Designing a minibinder for a halobacterial HTH-type transcriptional regulator

Target sequence: MTTDDSSEDPADGDAAGPEAVERARERVIEAMERSAEIYGLNRSYGRLYGTLFFADDPVSLDELVAESGYAKSTISTAMKDMERLHLVHRRSVPGEGKKAFFEAERDFWTVLQEFLRREVRREIDTMTRALEEAEAALEGVDDERARSDLEKVRDLRRTYERSEQLVGILTGSSVDRLTGLVDRLRRE

Starting binder, 66 residues: RRRRRRRRRRLVAMILFILFQFLFELYEELRRRAGGNEEVKELAKLVKDLLFIIYLHYEKKSEEDE

The predicted pose of the binder on its target:
């Protein structure tokens, strides 16, 4: 019971600050790697995003290779994928010519709004047009199954129309109203 | 190649899932606090419909990985 003799040196605290900061950053990056893995993504997505997240300035591909150890082609692919989804932004640095630099988007609300504008609105538009065409084709067909199908198509079209309305609210000038409502419900 | 498209679809699916979780929490809160307020009730209905669309889109992206 009394053999717990730690000979830890309490005088080593003069270097603890920088090492503690690096350990904290690494723990967050590792959590991001695990999150990517949970969603079936390569862990490199989490590590690369996390590296950019903690960087003070935009980071070049060569710097990302040095920091992460991933091959340049792996990094280039991940940057392109994340840039398309507004998780990462490509930047130009004066004096570096055409060299690409990257920085992370840290405002996840912005990421979600851009995703709504690009992916969800496009899907809604595609489905709405298809449902309108189906509705037109089924109207006037004197058949019981066609009438049943027509009602199903109309119900789904209305669902997509209402969803488009909400997407407009979430991504447009009504965002401040929604944010304010959520804040009042959750207490500031 | 198809493997590149699969990686992009998985990233999209992850964001869809996060968006679904956000909207589900919003729906539950709106429903719980609606009372007799018709504007809040209408917003809850819109959120419910968008949840359905997000779920269908997520299912589509997830199936393409199989």
């Amino acid at each position: 019971m009394t053999t717990d003799d730690s000979s830890e040196d309490p005088a080593d605290g003069d270097a603890a600050g920088p090492e503690a900061v690096e350990r904290a950053r690494e723990r967050v990056i590792e959590a991001m790697e695990r999150s990517a893995e949970i969603y079936g993504l390569n862990r490199s997505y989490g590590r690369l995003y996390g590296t950019l997240f903690f960087a003070d300035d935009p980071v070049s591909l060569d710097e990302l290779v040095a920091e992460s150890g991933y091959a340049k082609s792996t990094i280039s692919t991940a940057m392109k994928d994340m840039e398309r989804l507004h998780l990462v932004h490509r930047r130009s640095v004066p004096g570096e010519g055409k060299k690409a630099f990257f920085e992370a988007e840290r405002d996840f609300w912005t990421v979600l709004q851009e995703f709504l504008r690009r992916e969800v609105r496009r899907e809604i538009d595609t489905m709405t047009r298809a449902l309108e065409e189906a509705e037109a084709a089924l109207e006037g067909v004197d058949d019981e199954r066609a009438r049943s199908d027509l009602e199903k198509v109309r119900d789904l079209r209305r669902t997509y129309e209402r969803s488009e309305q909400l997407v407009g609210i979430l991504t447009g000038s009504s965002v401040d109203r929604l944010t304010g409502l959520v804040d009042r419900l959750r207490r500031e | 190649r198809r493997r590149r498209r699969r990686r992009r679809r998985r990233l999209v699916a992850m964001i869809l899932f996060i968006l679904f979780q956000f909207l589900f929490e919003l729906y539950e809160e709106l429903r719980r606090r609606a009372g007799g307020n018709e504007e809040v009730k209408e917003l809850a209905k819109l959120v419910k419909d968008l949840l359905f669309i997000i779920y269908l889109h997520y299912e589509k992206k997830s199936e393409e990985d199989e």

The target is an HTH-type transcriptional regulator from Halobacteria. The site is mostly helical and includes target residues Y39 to Y45, T77 to L87, F108 to I124 and L156 to L170. The starting binder has two helices and no reliably modeled position on the target. All structures and binding outcomes here are computed, and none has been checked by experiment. Substitutions are always in the binder, and each variant is compared with the current lead, the best design up to that point.

What is the binding outcome of V12K, in the first helix?

Prediction: An improvement, and this becomes the current lead. The binder now settles into a defined position, with K12 lying against target L85 and F115 and forming a salt bridge with E119. Replacing valine with a polar residue may help orient the helix.

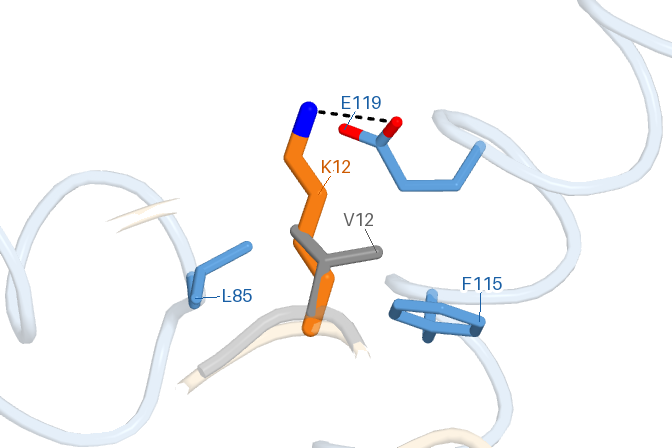
V12K near target L85, F115 and E119, with the old side chain gray, the new one orange and target residues blue. Here and below, any dashes link polar atoms that lie close in one sampled model; some don't hold up in repeat predictions, and the text doesn't count them.

Suppose someone swaps in A13M/I18V/L50F. Is that an upgrade for binding?

Prediction: No, more of a wash, so the lead stays. In the second helix, F50 keeps leucine's contacts with target L166 and V167 and also reaches L116, V120 and S163. In the first, V18 loses touch with target L112, while position 13 still only grazes Y39. Gains and losses may cancel.

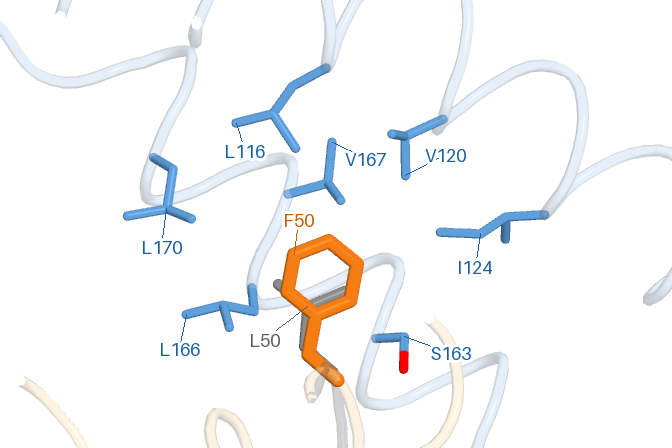
L50F among target L116, V120, S163, L166 and V167.

Quick check on L11E/I18L/V47A: gain, loss, or wash?

Prediction: A large loss, and the variant is dropped. The model can no longer place the binder reliably. In the lead, L11 rests against target L41, Y45, D81 and L85, I18 meets L112, and V47 meets L166. A negative charge among leucines and beside D81 is a plausible cause, though the substitutions are not separated.

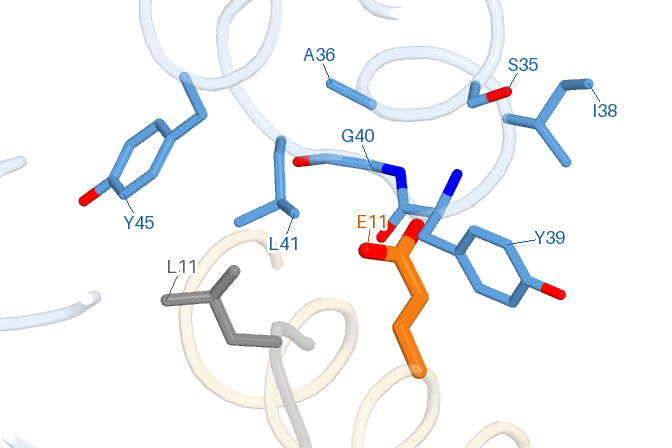
L11E laid onto the earlier design's pose, near target Y39, G40, L41 and Y45.

Is H57M harmful or helpful to the complex?

Prediction: Helpful, giving a new lead. Histidine at this second-helix position touches target E123, and methionine adds V120. Binder I54 also reaches V120, although L19 loses target F115 and I53 loses T159. A flexible nonpolar chain probably covers the valine better.

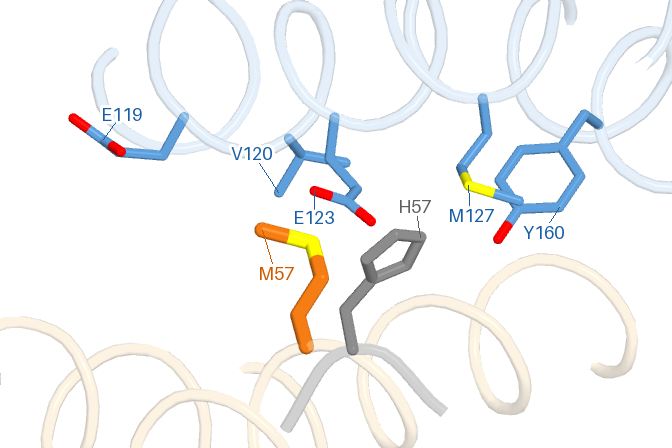
H57M beside target E119, V120 and E123.

What does A13R do to binding?

Prediction: It improves it and is carried forward. Alanine has no lasting target contact here, and arginine only brushes target Y39, so local contacts explain little. On the other helix, binder L50 gains contact with target S163, including a backbone hydrogen bond.

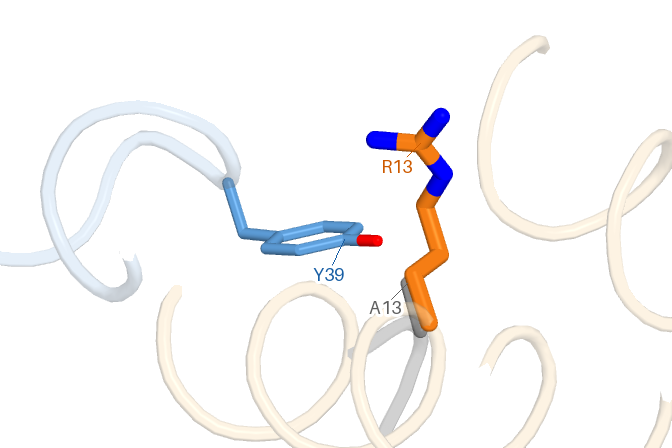
A13R near target Y39.

Would swapping in V47T be an upgrade?

Prediction: No, about even, and the lead is unchanged. Valine and threonine both touch target L166 from the second helix. Their similar branched shapes may be all this contact needs.

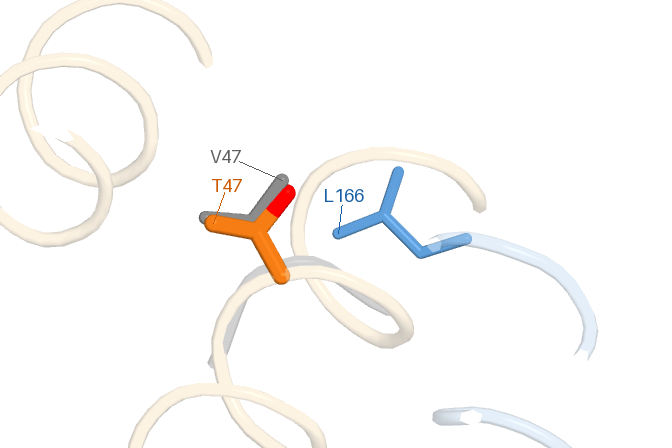
V47T next to target L166.

Is L50K a gain, a loss, or a wash?

Prediction: A large loss, so leucine stays. L50 nestles against target S163, L166 and V167, whereas the lysine variant has no dependable placement. Burying a charge against this largely nonpolar patch is probably costly, which fits the earlier tolerance of a variant carrying phenylalanine.

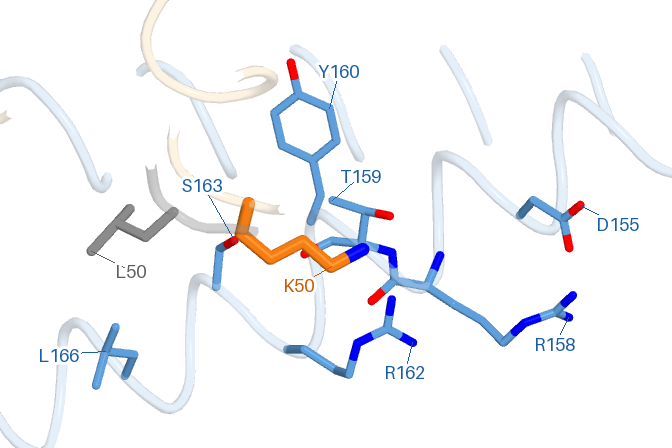
L50K laid onto the earlier design's pose, near target T159, R162, S163 and L166.

Does R13W harm or help the complex?

Prediction: It harms it greatly and is rejected. Arginine's faint contact with target Y39 disappears, and tryptophan finds no stable partner. Binder R8 loses target R84, while L11 gains M82 and L87. These shifts do not account for so large a drop.

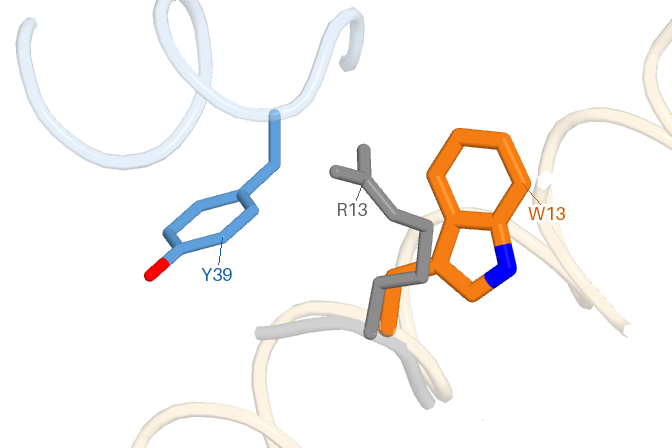
R13W near target Y39.

What is the binding outcome of K12S/F17S/D49A?

Prediction: An improvement, and all three enter the lead. S12 keeps target F115 but gives up L85 and the E119 salt bridge, while removing a positive charge near R122. Evidently that bridge is dispensable. S17 keeps phenylalanine's contact with target Y39 and adds a hydrogen bond to it.

In the second helix, A49 trades aspartate's salt bridge with target R162 for nonpolar contact, stays against T159, and makes a backbone hydrogen bond to S163. Binder F52 gains target T159, and L11 shifts from Y45 toward M82 and L87. Smaller side chains may let the helices sit closer, but no single substitution can be credited.

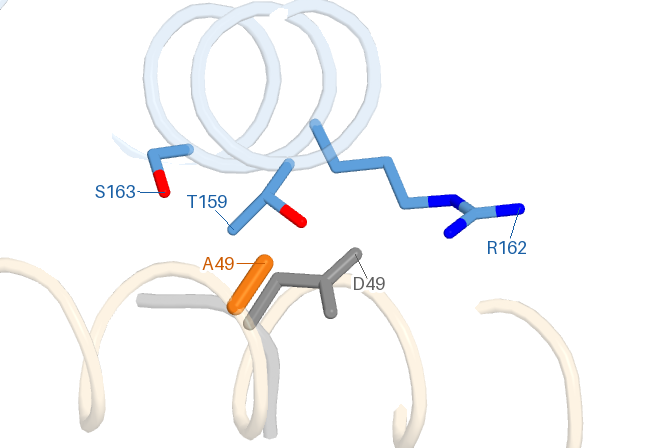
D49A beside target T159, R162 and S163.

Suppose R7L/R10N/S17I goes into the first helix. Is that an upgrade?

Prediction: No, essentially a tie, so the lead stands. R7 hydrogen-bonds to target Y45, touches T77 and pairs with D81, whereas L7 lies against L41, N42 and Y45. N10 preserves arginine's hydrogen bond to the target G40 backbone. I17 touches target Y39 without serine's hydrogen bond. New nonpolar contact may offset the lost polar bonds.

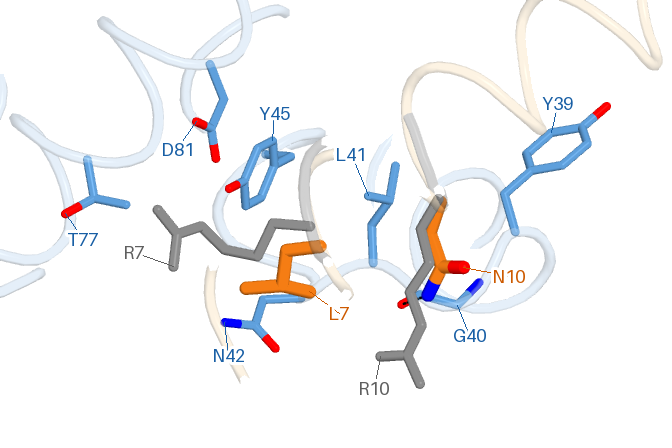
R7L/R10N near target G40, L41, N42, Y45, T77 and D81.

Quick check on K45S, in the second helix: gain, loss, or wash?

Prediction: A wash, and it is not kept. Lysine hardly reaches target R162, while serine hydrogen-bonds to it and binder E42 adds a salt bridge. Meanwhile, binder L11 exchanges target M82 and L87 for Y45. The new polar bonds may add little because water competes for them.

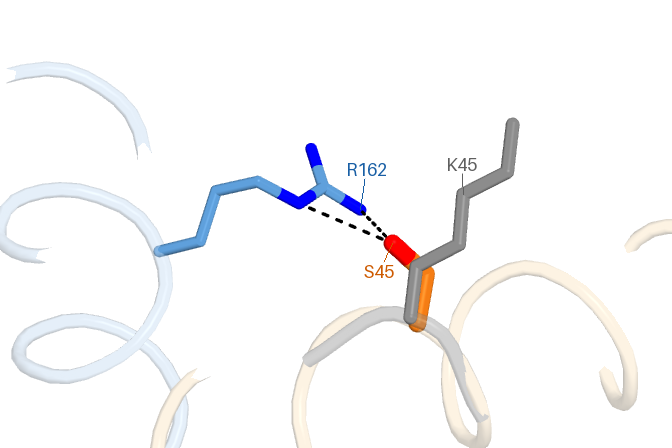
K45S near target R162.

Is R33I harmful or helpful?

Prediction: Neither, so the lead remains. Arginine, late in the first helix, has no persistent partner. Isoleucine meets target L185 and R186, and binder E29 pairs with R186. These residues lie near the end of the target chain, which may be too mobile to offer much grip.

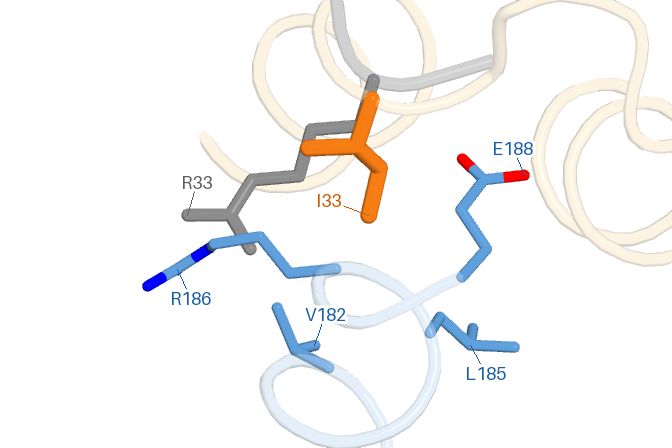
R33I near target V182, L185, R186 and E188.

How does L11W/E39Q/I53Y affect binding?

Prediction: A large reduction, and the variant is discarded. Its position on the target becomes uncertain. In the lead, L11 fits among target D81, M82, L85 and L87, I53 touches Y160, and binder E39 has no regular contact. Either new aromatic ring could crowd the interface, but the cause is not isolated.

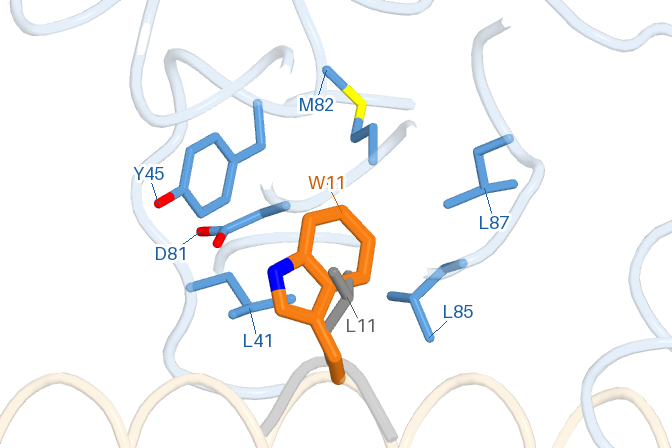
L11W among target L41, Y45, D81, M82, L85 and L87.

Would L46Q, in the second helix, be an upgrade?

Prediction: No, it comes out level and is not adopted. Leucine touches target R162, Q165 and L166. Glutamine loses L166, keeps R162 and hydrogen-bonds to Q165, while binder E42 pairs with R162. This partly polar spot seems to accept either chemistry.

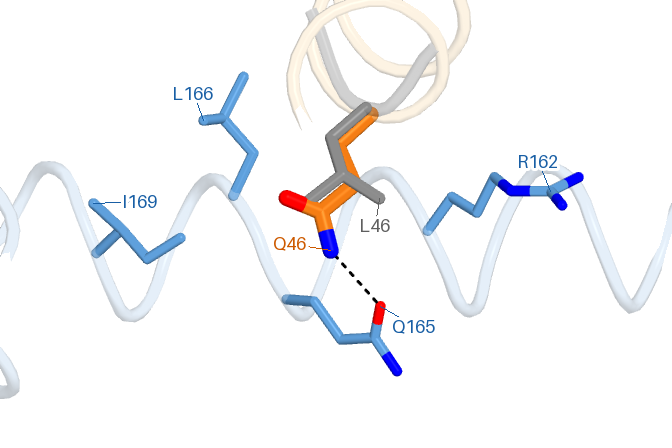
L46Q beside target R162, Q165 and L166.

And M57S: gain, loss, or wash?

Prediction: A loss, so methionine stays. It spans target E119, V120 and E123, while serine offers only a hydrogen bond to E123. Like histidine, serine misses V120, suggesting that nonpolar reach matters here.

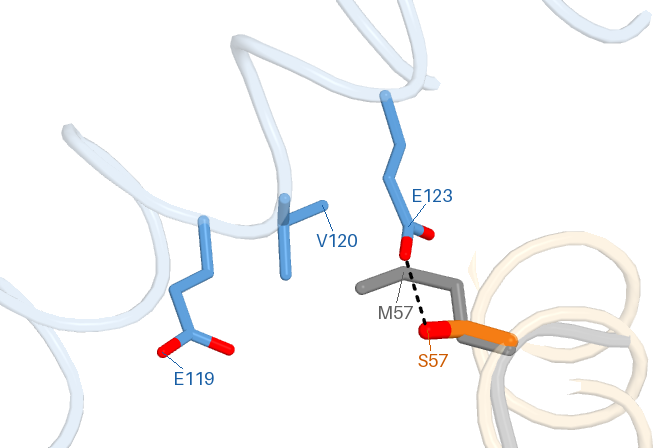
M57S near target E119, V120 and E123.

Is I15W, in the first helix, harmful or helpful?

Prediction: Harmful, and isoleucine is retained. Tryptophan keeps isoleucine's contacts with target L87 and F115 and adds F108 and V111. However, binder L11 slips from target M82 and L87 toward Y45, and S12 loses F115. The bulky ring may displace its neighbors.

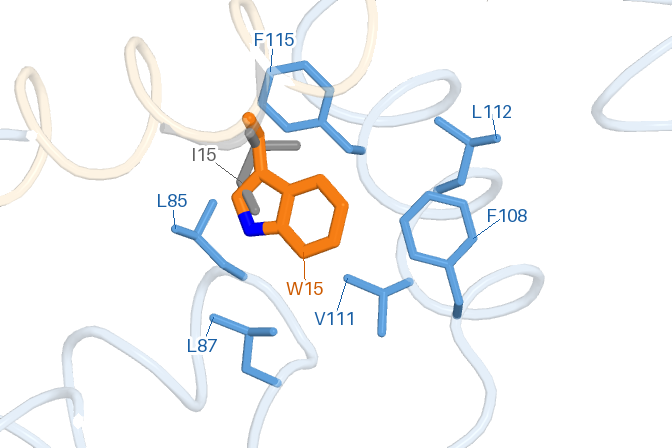
I15W among target L87, F108, V111 and F115.

What is the binding outcome of R10A?

Prediction: No meaningful shift, and the lead holds. Alanine still touches target L41 but loses arginine's contact and hydrogen bond with G40. Binder I15 gains target L85 as L11 loses L87. The bond to this target loop appears optional.

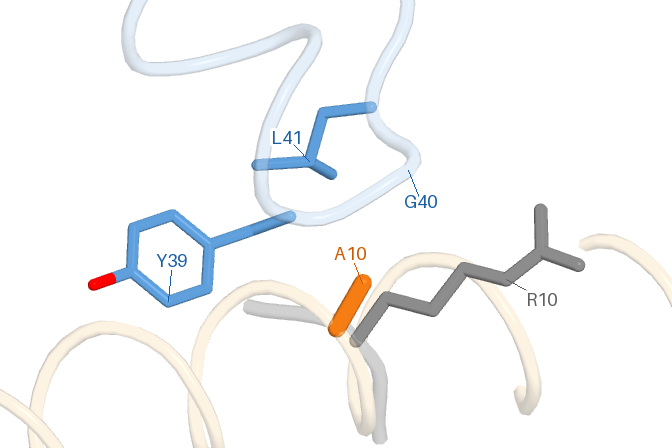
R10A near target Y39, G40 and L41.

Suppose someone swaps in L11N. Is that an upgrade?

Prediction: No, a large downgrade, so it is left out. Asparagine keeps target L85 but loses D81, M82 and L87. Binder R7 also loses its hydrogen bond to target Y45, and R10 comes away from G40 and L41. This isolated substitution suggests that leucine anchors the helix, consistent with the poorly ranked glutamate and tryptophan variants.

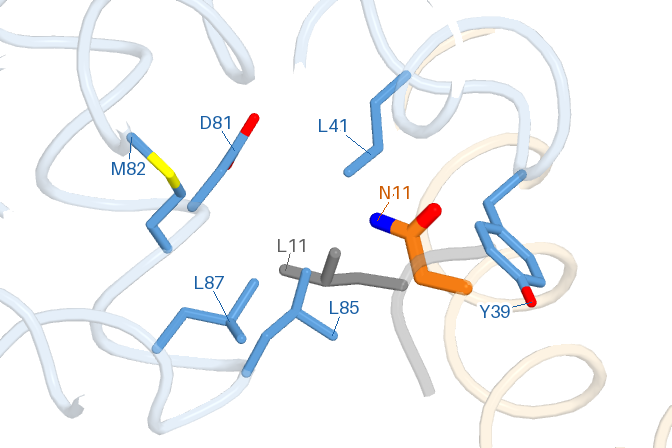
L11N near target D81, M82, L85 and L87.

The best design overall carries V12S/A13R/F17S/H57M/D49A. It is predicted to bind far better than the start, with a confidently modeled interface.

Final binder: RRRRRRRRRRLSRMILSILFQFLFELYEELRRRAGGNEEVKELAKLVKALLFIIYLMYEKKSEEDE

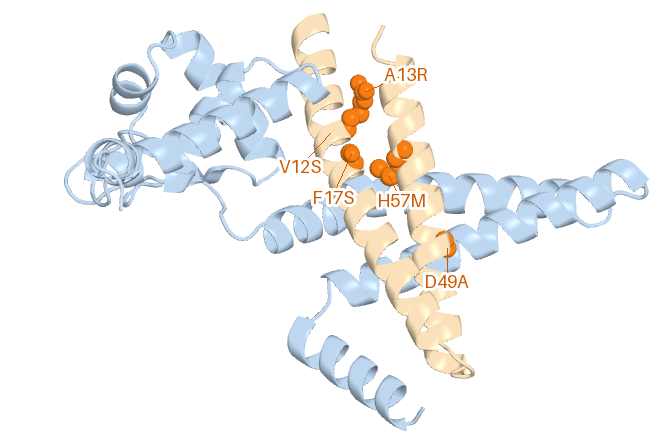
The final complex, with the target pale blue, the binder pale orange and side chains that differ from the start as orange spheres.

For this target, the predictions favor well-fitted nonpolar side chains on both binder helices. The clearest needs are leucine at 11 against target M82, L85 and L87, isoleucine at 15 against L87 and F115, a hydrophobic residue at 50 against L166 and V167, and methionine at 57 reaching V120. Binder I18, L19 and F22 extend the interface over target F108, L112, L116 and W109, while F52, I53 and I54 meet L156, Y160 and V120.

The models also favor small residues at binder positions 12, 17 and 49 as a group, and arginine at 13 for reasons the contacts leave unclear. Positions 10, 33, 45, 46 and 47 tolerate the changes tried, and extra polar bonds around target R162 bring no predicted benefit. They argue against polar residues at 11, lysine at 50, serine at 57, and tryptophan at 13, 15 and possibly 11.